Q: The target is a bacterial DUF1425 domain-containing protein: MNKGLVLACLLLGLSACAPHTGGIMISSTGEVRVDNGSFHSDVDVSAVTTQAEAGFLRARGTIISKSPKDQRLQYKFTWYDINGATVEDEGVSWKSLKLHGKQQMQVTALSPNATAVRCELYVREAISN

The starting binder is a nanobody: QVQLVESGGGLVQAEGSLRLSCLVSGDFGGYLSMGWYRQAPGKQREFVARIAFSGSTYYADSVRGRFTISKDNSKKTLYLQMGSLQPEDTAVYYCRLISFRDYWGQGTQVTVSS

This is the structural model for those sequences.
């Protein structure tokens, strides 16, 4: 009985008892968060860098497939000012990306305005809807 | 389904204090930070305070030193302790959970009378 519950819990964890997408976040200051180890076995993300561009910041990151299969992903950059406030974050949409197996792709974004000083790149499994 | 429910708003006199609470329910997976935002009539919603998963806290200049953000993970609750309240703090206050999905509460009204 207890062994069956443990197995069910493991299966439920893998089969998403919670209807949420696995994801990776990397910040321009080097912070990393992984929400799903299975996702991270298939996808990696490079260090995120920023570069000044006409008073704004240009962010760059590389999304890397570690799987031989095609993957449907979404990504988003979020931006923060010197106080740690989000910068125009409510208007930023997730962008779609398809990676062929073992492929990698650089993604970029320009900060929404001149107050941004750092960002976070979020990469997730594509969400229906 | 994830829900964020704010409470603790109300009417208070200037220089008074209030404590807002935000109860998080449902299965939201991991999160990166939680925060409070506010919207006064006729204005855009603005940042108030944020607490990162690590415990680091961030404040808008207008509230730094007067407001304190905190969380209680065992109760799944985010708090905003608001002291030295002024009429310009009058707004609807919203709880936000920043994750691989974006979650917002319904808001709670805070009114500071002079």
């Amino acid at each position: 009985m207890n062994k069956g519950l443990v197995l069910a819990c493991l299966l439920l964890g893998l089969s998403a008892c919670a209807p949420h997408t696995g994801g990776i976040m990397i910040s321009s200051t080097g912070e990393v968060r992984v929400d799903n180890g299975s996702f991270h076995s298939d996808v990696d993300v490079s260090a995120v860098t920023t570069q000044a561009e006409a008073g704004f910041l240009r962010a760059r990151g590389t999304i890397i497939s570690k799987s031989p299969k095609d993957q449907r992903l979404q990504y988003k950059f979020t931006w923060y000012d010197i106080n740690g406030a989000t910068v125009e974050d409510e208007g930023v949409s997730w962008k779609s990306l398809k990676l062929h197996g073992k492929q990698q792709m650089q993604v970029t974004a320009l900060s929404p305005n001149a107050t941004a000083v750092r960002c976070e790149l979020y990469v997730r499994e594509a969400i229906s809807n | 389904q994830v829900q964020l429910v704010e409470s603790g708003g109300g009417l208070v006199q200037a220089e008074g204090s209030l404590r807002l609470s935000c109860l998080v329910s449902g299965d939201f997976g991991g999160y990166l930070s939680m925060g409070w935002y506010r919207q006064a009539p006729g204005k855009q919603r603005e940042f108030v305070a944020r607490i990162a998963f690590s415990g680091s806290t961030y404040y808008a200049d207008s509230v730094r030193g007067r407001f304190t953000i905190s969380k209680d993970n065992s109760k799944k609750t985010l708090y905003l302790q608001m002291g030295s309240l002024q009429p310009e703090d009058t707004a609807v206050y919203y709880c936000r959970l920043i994750s691989f999905r974006d979650y917002w509460g319904q808001g709670t009204q805070v009114t500071v009378s002079s």

Where do they meet?

A: On target strands and loops that include Tyr80, the Asn83 to Glu90 stretch and Tyr122. The binder uses its three variable loops, CDR1 to CDR3, and part of its framework. Numbering is sequential along each chain, not an antibody scheme. All structures and outcomes here are computed predictions, plausible but not confirmed by measurement.

Q: With the starting design as the current lead, what does Y31F in CDR1 do?

A: It is predicted to be harmless, and the lead stays. Either ring only grazes target Arg33, so the hydroxyl seems dispensable here. Binder Asp102 gains a salt bridge to target Lys76, without evident benefit.

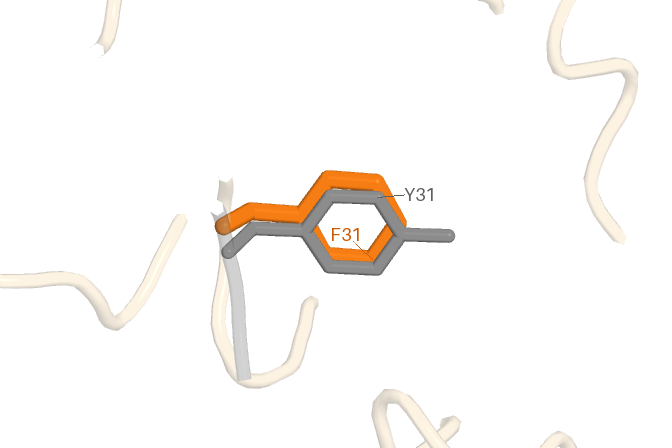
Y31F, with the old side chain gray and the new one orange; target residues, blue in close-ups, are too distant to appear. The close-ups each come from a single predicted structure, whose polar contacts are dashed; some don't hold up in repeat predictions, and the text doesn't count them.

Q: What about R50Q in CDR2?

A: This variant is a far poorer predicted binder. Binder Arg50 lies against target Tyr80 and hydrogen-bonds to the backbone of target Gly84, despite the nearby positive charge of target Arg118. With glutamine, the binder has no reliable placement. The shorter side chain may fail to reach those partners.

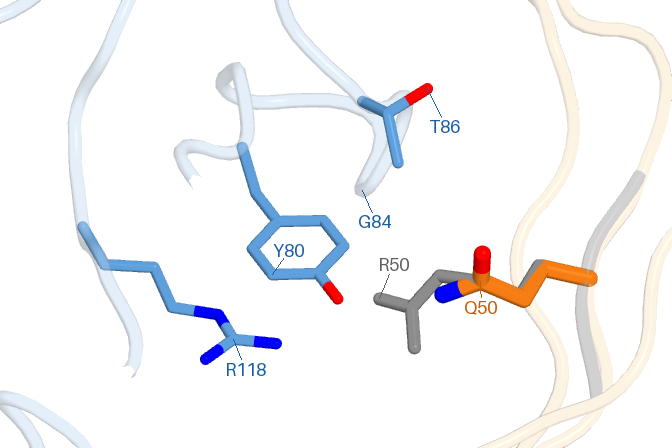
R50Q overlaid on the lead's pose, with target Tyr80, Gly84, Thr86 and Arg118.

Q: And Y58I, also in CDR2?

A: It is predicted to be very harmful. Binder Tyr58 rests on target Asn83 and Gly84, whereas the isoleucine variant cannot be placed with confidence. A flat ring probably covers this loop better than a branched side chain does.

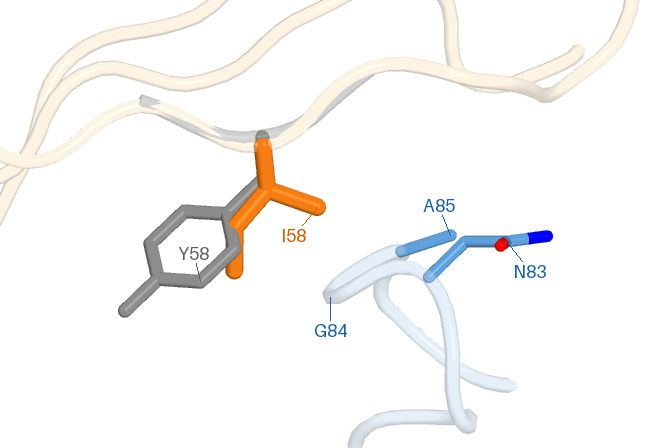
Y58I overlaid on the lead's pose, with target Asn83, Gly84 and Ala85.

Q: What if R50Q comes with I98Y and D102L in CDR3?

A: The result is a much poorer predicted binder, with no dependable pose. In the lead, Ile98 brushes target Tyr80, Thr86 and Tyr122, and Asp102 sits near the like-charged target Asp89. Leucine removes that charge, but the CDR3 edits do not rescue R50Q, which alone could explain the drop.

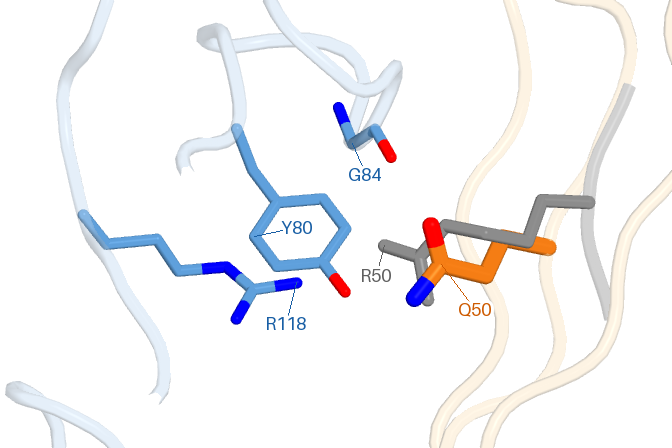
R50Q with target Tyr80, Gly84 and Arg118.

Q: How does Y59H in CDR2 fare?

A: Predicted binding is about the same, and the edit is not kept. Binder Tyr59 only skims target Asn83, and histidine makes no lasting contact, so there seems little to lose.

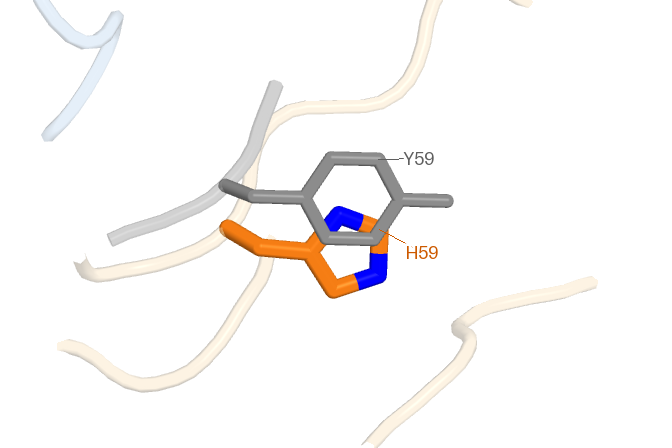
Y59H, with no target residue near enough to draw.

Q: What does R50A do?

A: It makes a far poorer predicted binder, whose position is uncertain. Alanine's methyl group can replace neither arginine's packing on target Tyr80 nor its hydrogen bond to Gly84. Those contacts apparently outweigh any repulsion from target Arg118.

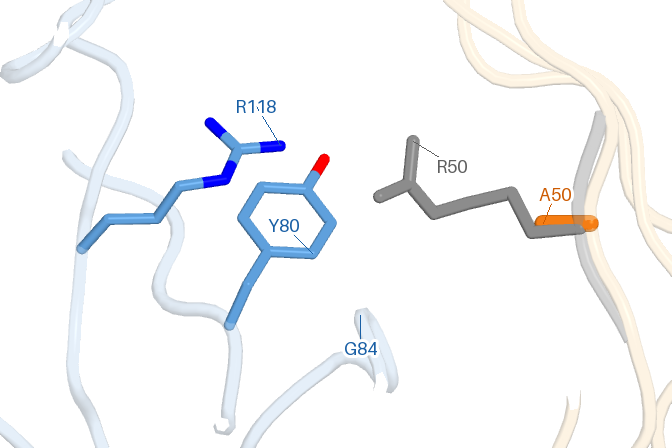
R50A overlaid on the lead's pose, with target Tyr80, Gly84 and Arg118.

Q: And G30S in CDR1?

A: The edit is predicted to be neutral, so the starting design remains the lead. Binder Gly30 makes a backbone hydrogen bond to target Asp35, while serine packs against that residue instead, apparently an even trade.

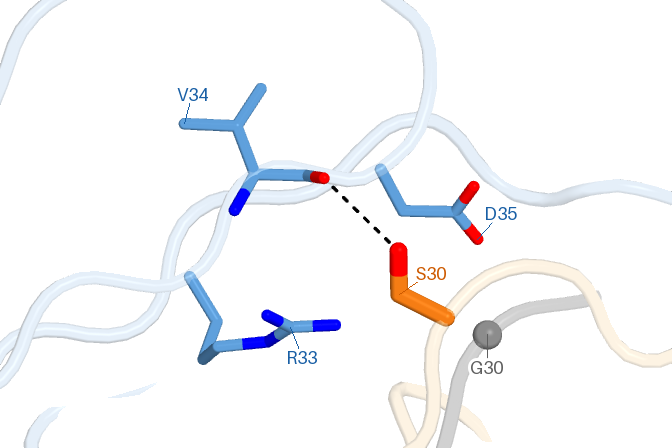
G30S with target Arg33, Val34 and Asp35.

Q: What happens with S33D, F53Y and S99G, one in each CDR?

A: This variant is a better predicted binder and becomes the current lead. Binder Ser33 has no steady partner, but Asp33 forms a salt bridge with target Arg33, though it also nears the negative target Glu120. Binder Tyr53 touches target Arg33 more lightly than phenylalanine does. Binder Gly99 keeps serine's slight contact with target Tyr122 and also grazes Trp94.

Elsewhere, binder Tyr31 settles on target Val34 and Asp35, and binder Asp102 pairs with target Lys76. Binder Gly30 loses its hydrogen bond, and Leu32 leaves target Met25 and Arg33. The charge pair made by Asp33 may contribute, but no edit is isolated.

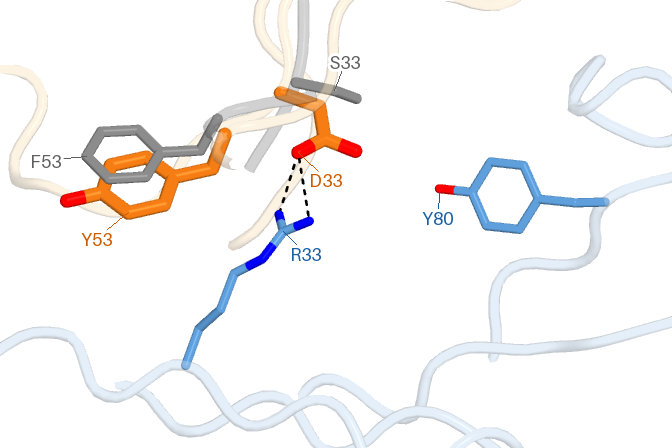
S33D and F53Y with target Arg33 and Tyr80.

Q: From there, what about L32R in CDR1 with Y53F and Y59F in CDR2?

A: Together they are predicted to be harmful, and none is kept. Neither leucine nor arginine at 32 holds a contact, and either ring at 59 just brushes target Asn83. Binder Phe53 regains its packing on target Arg33, while binder Asp102 loses its bridge to target Lys76. The contacts do not single out a cause.

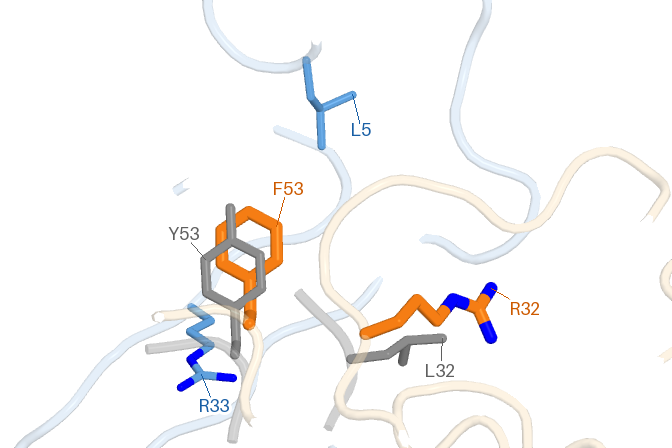
Y53F and L32R with target Leu5 and Arg33.

Q: What does A52T in CDR2 do?

A: It is predicted to be helpful and joins the current lead. Neither alanine nor threonine steadily touches the target, and binder Tyr58 loses its packing on target Asn83, so the contacts do not explain the gain.

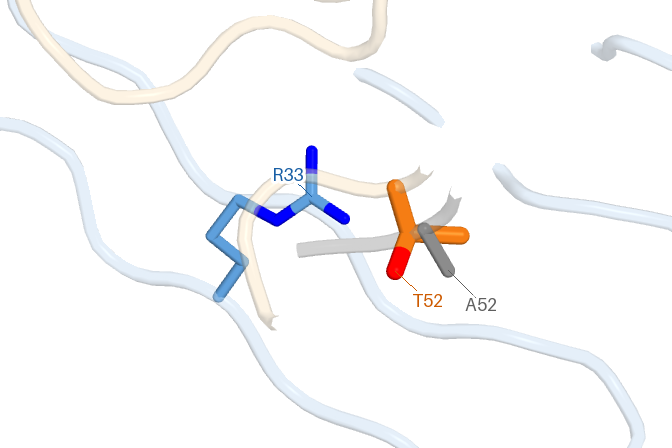
A52T with target Arg33.

Q: How about Y58R?

A: That gives a much poorer predicted binder. The lead's tyrosine still lies on target Gly84, but with arginine no trustworthy pose emerges. A flexible, charged chain seems a poor substitute for the ring.

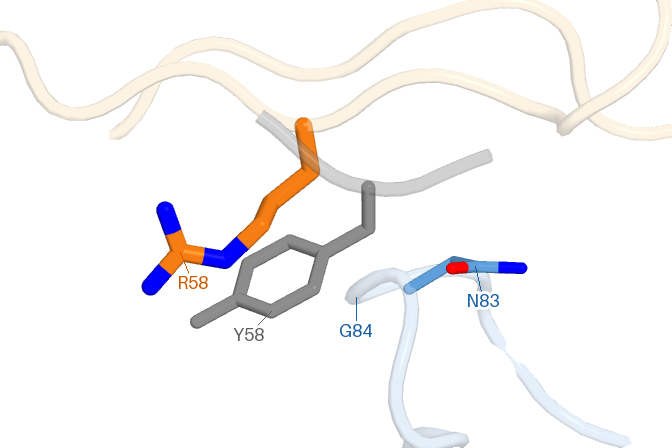
Y58R with target Asn83 and Gly84.

Q: And F28T, R50F and F100L, spread over the three CDRs?

A: The set is predicted to be very harmful, leaving the binder's placement unresolved. In the lead, Phe28 has no steady contact, but Phe100 packs against target Gly23, Ile24, Met25, Asp35 and Tyr122 and makes a backbone hydrogen bond to Arg124. Leucine may cover that patch less well, though losing binder Arg50 could be enough by itself.

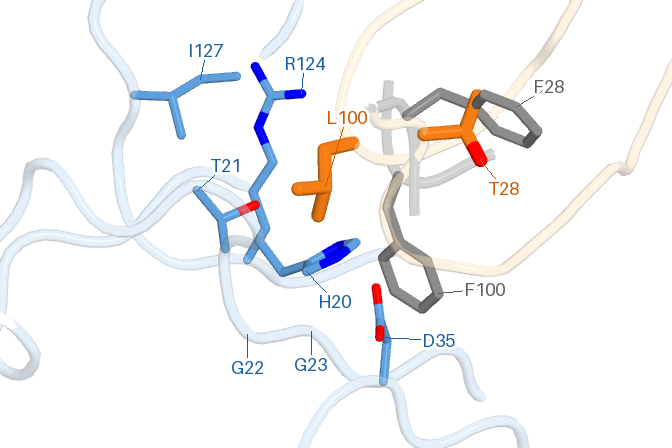
F100L and F28T overlaid on the lead's pose, with target residues including Gly23, Asp35 and Arg124.

Q: What about Y58S with R101L and D102E in CDR3?

A: This is a far poorer predicted binder, although contacts persist. Binder Ser58 still meets target Gly84, and Leu101 rests on target Thr21, whereas Arg101 rests on target Ile127. Binder Glu102 keeps aspartate's salt bridge to target Lys76 and hydrogen bond to Trp94 and packs on both, but approaches the negative target Asp89. That repulsion, the lost ring or the lost arginine could each contribute.

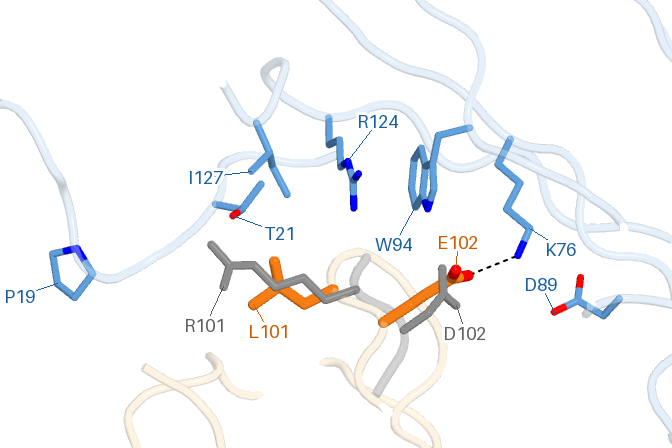
D102E and R101L with target residues including Thr21, Lys76, Asp89, Trp94 and Ile127.

Q: What does I98H in CDR3 do?

A: It is predicted to be very harmful. Isoleucine only grazes target Tyr80, while histidine hydrogen-bonds to it, and binder Tyr53 gains packing on target Arg33. However, hydrogen bonds from binder Asp61 to target Asn83 and from binder Asp102 to target Trp94 disappear. Taking a polar ring out of water may cost more than its new bond repays.

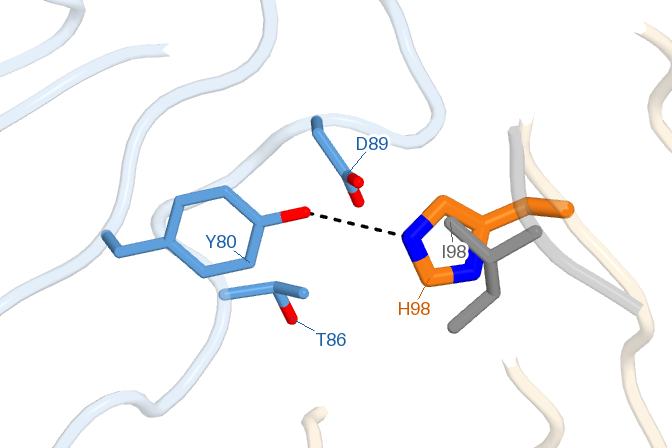
I98H with target Tyr80, Thr86 and Asp89.

Q: And R101K?

A: The lysine variant is a poorer predicted binder. Both side chains are positive and lie against target Ile127, though binder Asp102 loses its hydrogen bond to target Trp94. Arginine's broad, flat tip may fit better, but the contacts leave the reason unclear.

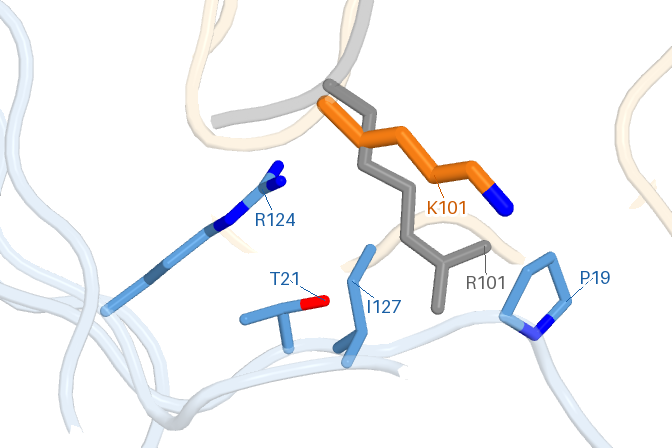
R101K with target Pro19, Thr21, Arg124 and Ile127.

Q: How does I98W fare?

A: It makes a far better predicted binder, which becomes the current lead. Where isoleucine hardly reaches target Tyr80, tryptophan hydrogen-bonds to it and packs against target Thr86. Binder Arg50 gains a salt bridge to target Glu120, and binder Tyr58 returns to target Asn83. Against that, binder Arg101 nears the positive target Arg124, and binder Asp102 loses its bond to target Trp94.

Histidine also bonds to Tyr80, so that bond alone cannot explain the gain. The larger, more hydrophobic indole probably fills space that the smaller residues leave open.

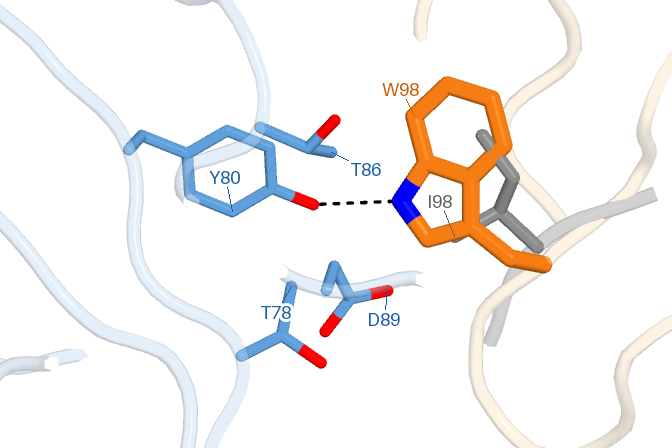
I98W with target Thr78, Tyr80, Thr86 and Asp89.

Q: What about F100I in CDR3?

A: The edit is predicted to be harmful. Isoleucine keeps the backbone hydrogen bond to target Arg124 and packs on Gly23, Tyr122 and Arg124, but gives up phenylalanine's contacts with target Ile24, Met25, Arg33 and Asp35. Binder Tyr31 also loses a backbone hydrogen bond to target Arg33. The ring seems to span this patch more fully.

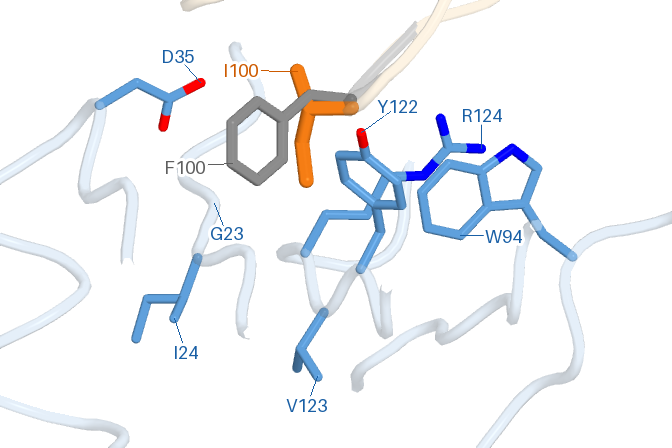
F100I with target residues including Gly23, Ile24, Asp35, Tyr122 and Arg124.

Q: And R50E and Y59N in CDR2, with G99L in CDR3?

A: This variant is a much poorer predicted binder, with no convincing placement. Glutamate puts a negative charge where binder Arg50 pairs with target Glu120, a likely source of repulsion. In the lead, Tyr59 merely brushes target Asn83, and Gly99 skims target Trp94 and Tyr122. The effects of replacing them cannot be separated from the charge reversal.

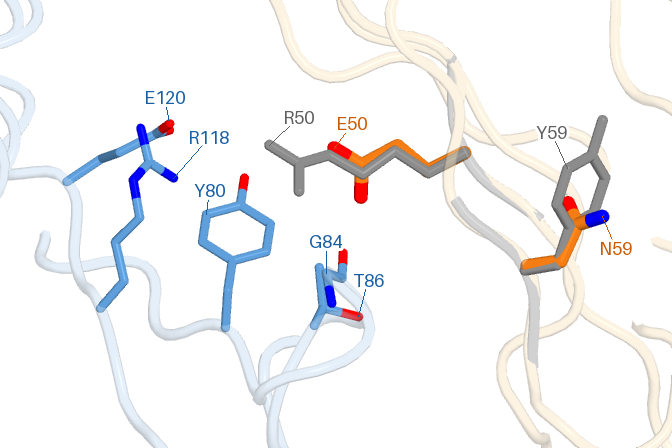
R50E and Y59N overlaid on the lead's pose, with target Tyr80, Gly84, Thr86, Arg118 and Glu120.

Q: Which design is best overall?

A: The one carrying S33D, A52T, F53Y, I98W and S99G. It is a far better predicted binder than the start, with a confidently modelled interface.

Its sequence is: QVQLVESGGGLVQAEGSLRLSCLVSGDFGGYLDMGWYRQAPGKQREFVARITYSGSTYYADSVRGRFTISKDNSKKTLYLQMGSLQPEDTAVYYCRLWGFRDYWGQGTQVTVSS

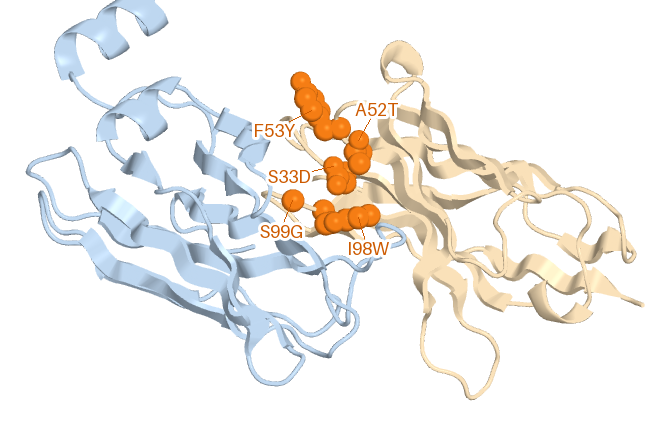
The final complex, with the target pale blue, the binder pale orange and side chains that differ from the start as orange spheres.

Q: What does this target want from a binder?

A: The predictions favor arginine at binder position 50, reaching target Tyr80, Gly84 and Glu120, along with three aromatic residues. These are Tyr58 on target Asn83 and Gly84, Trp98 against target Tyr80 and Thr86, and Phe100 across the patch around target Met25 and Tyr122.

They also prefer arginine to lysine at 101 and, for unclear reasons, threonine to alanine at 52. Aspartate at binder 33 complements target Arg33, though its support comes only from a combined variant. The framework supplies contacts that no edit probes: binder Tyr37 with target Thr86, Phe47 with target Ala85, Asp61 with target Asn83, and Arg45 and Trp104 with target Glu90.

Single edits at binder positions 30, 31 and 59 make little predicted difference in the starting design. The predictions disfavor replacing Arg50, trading the rings at 58 or 100 for nonaromatic side chains, and putting histidine at 98.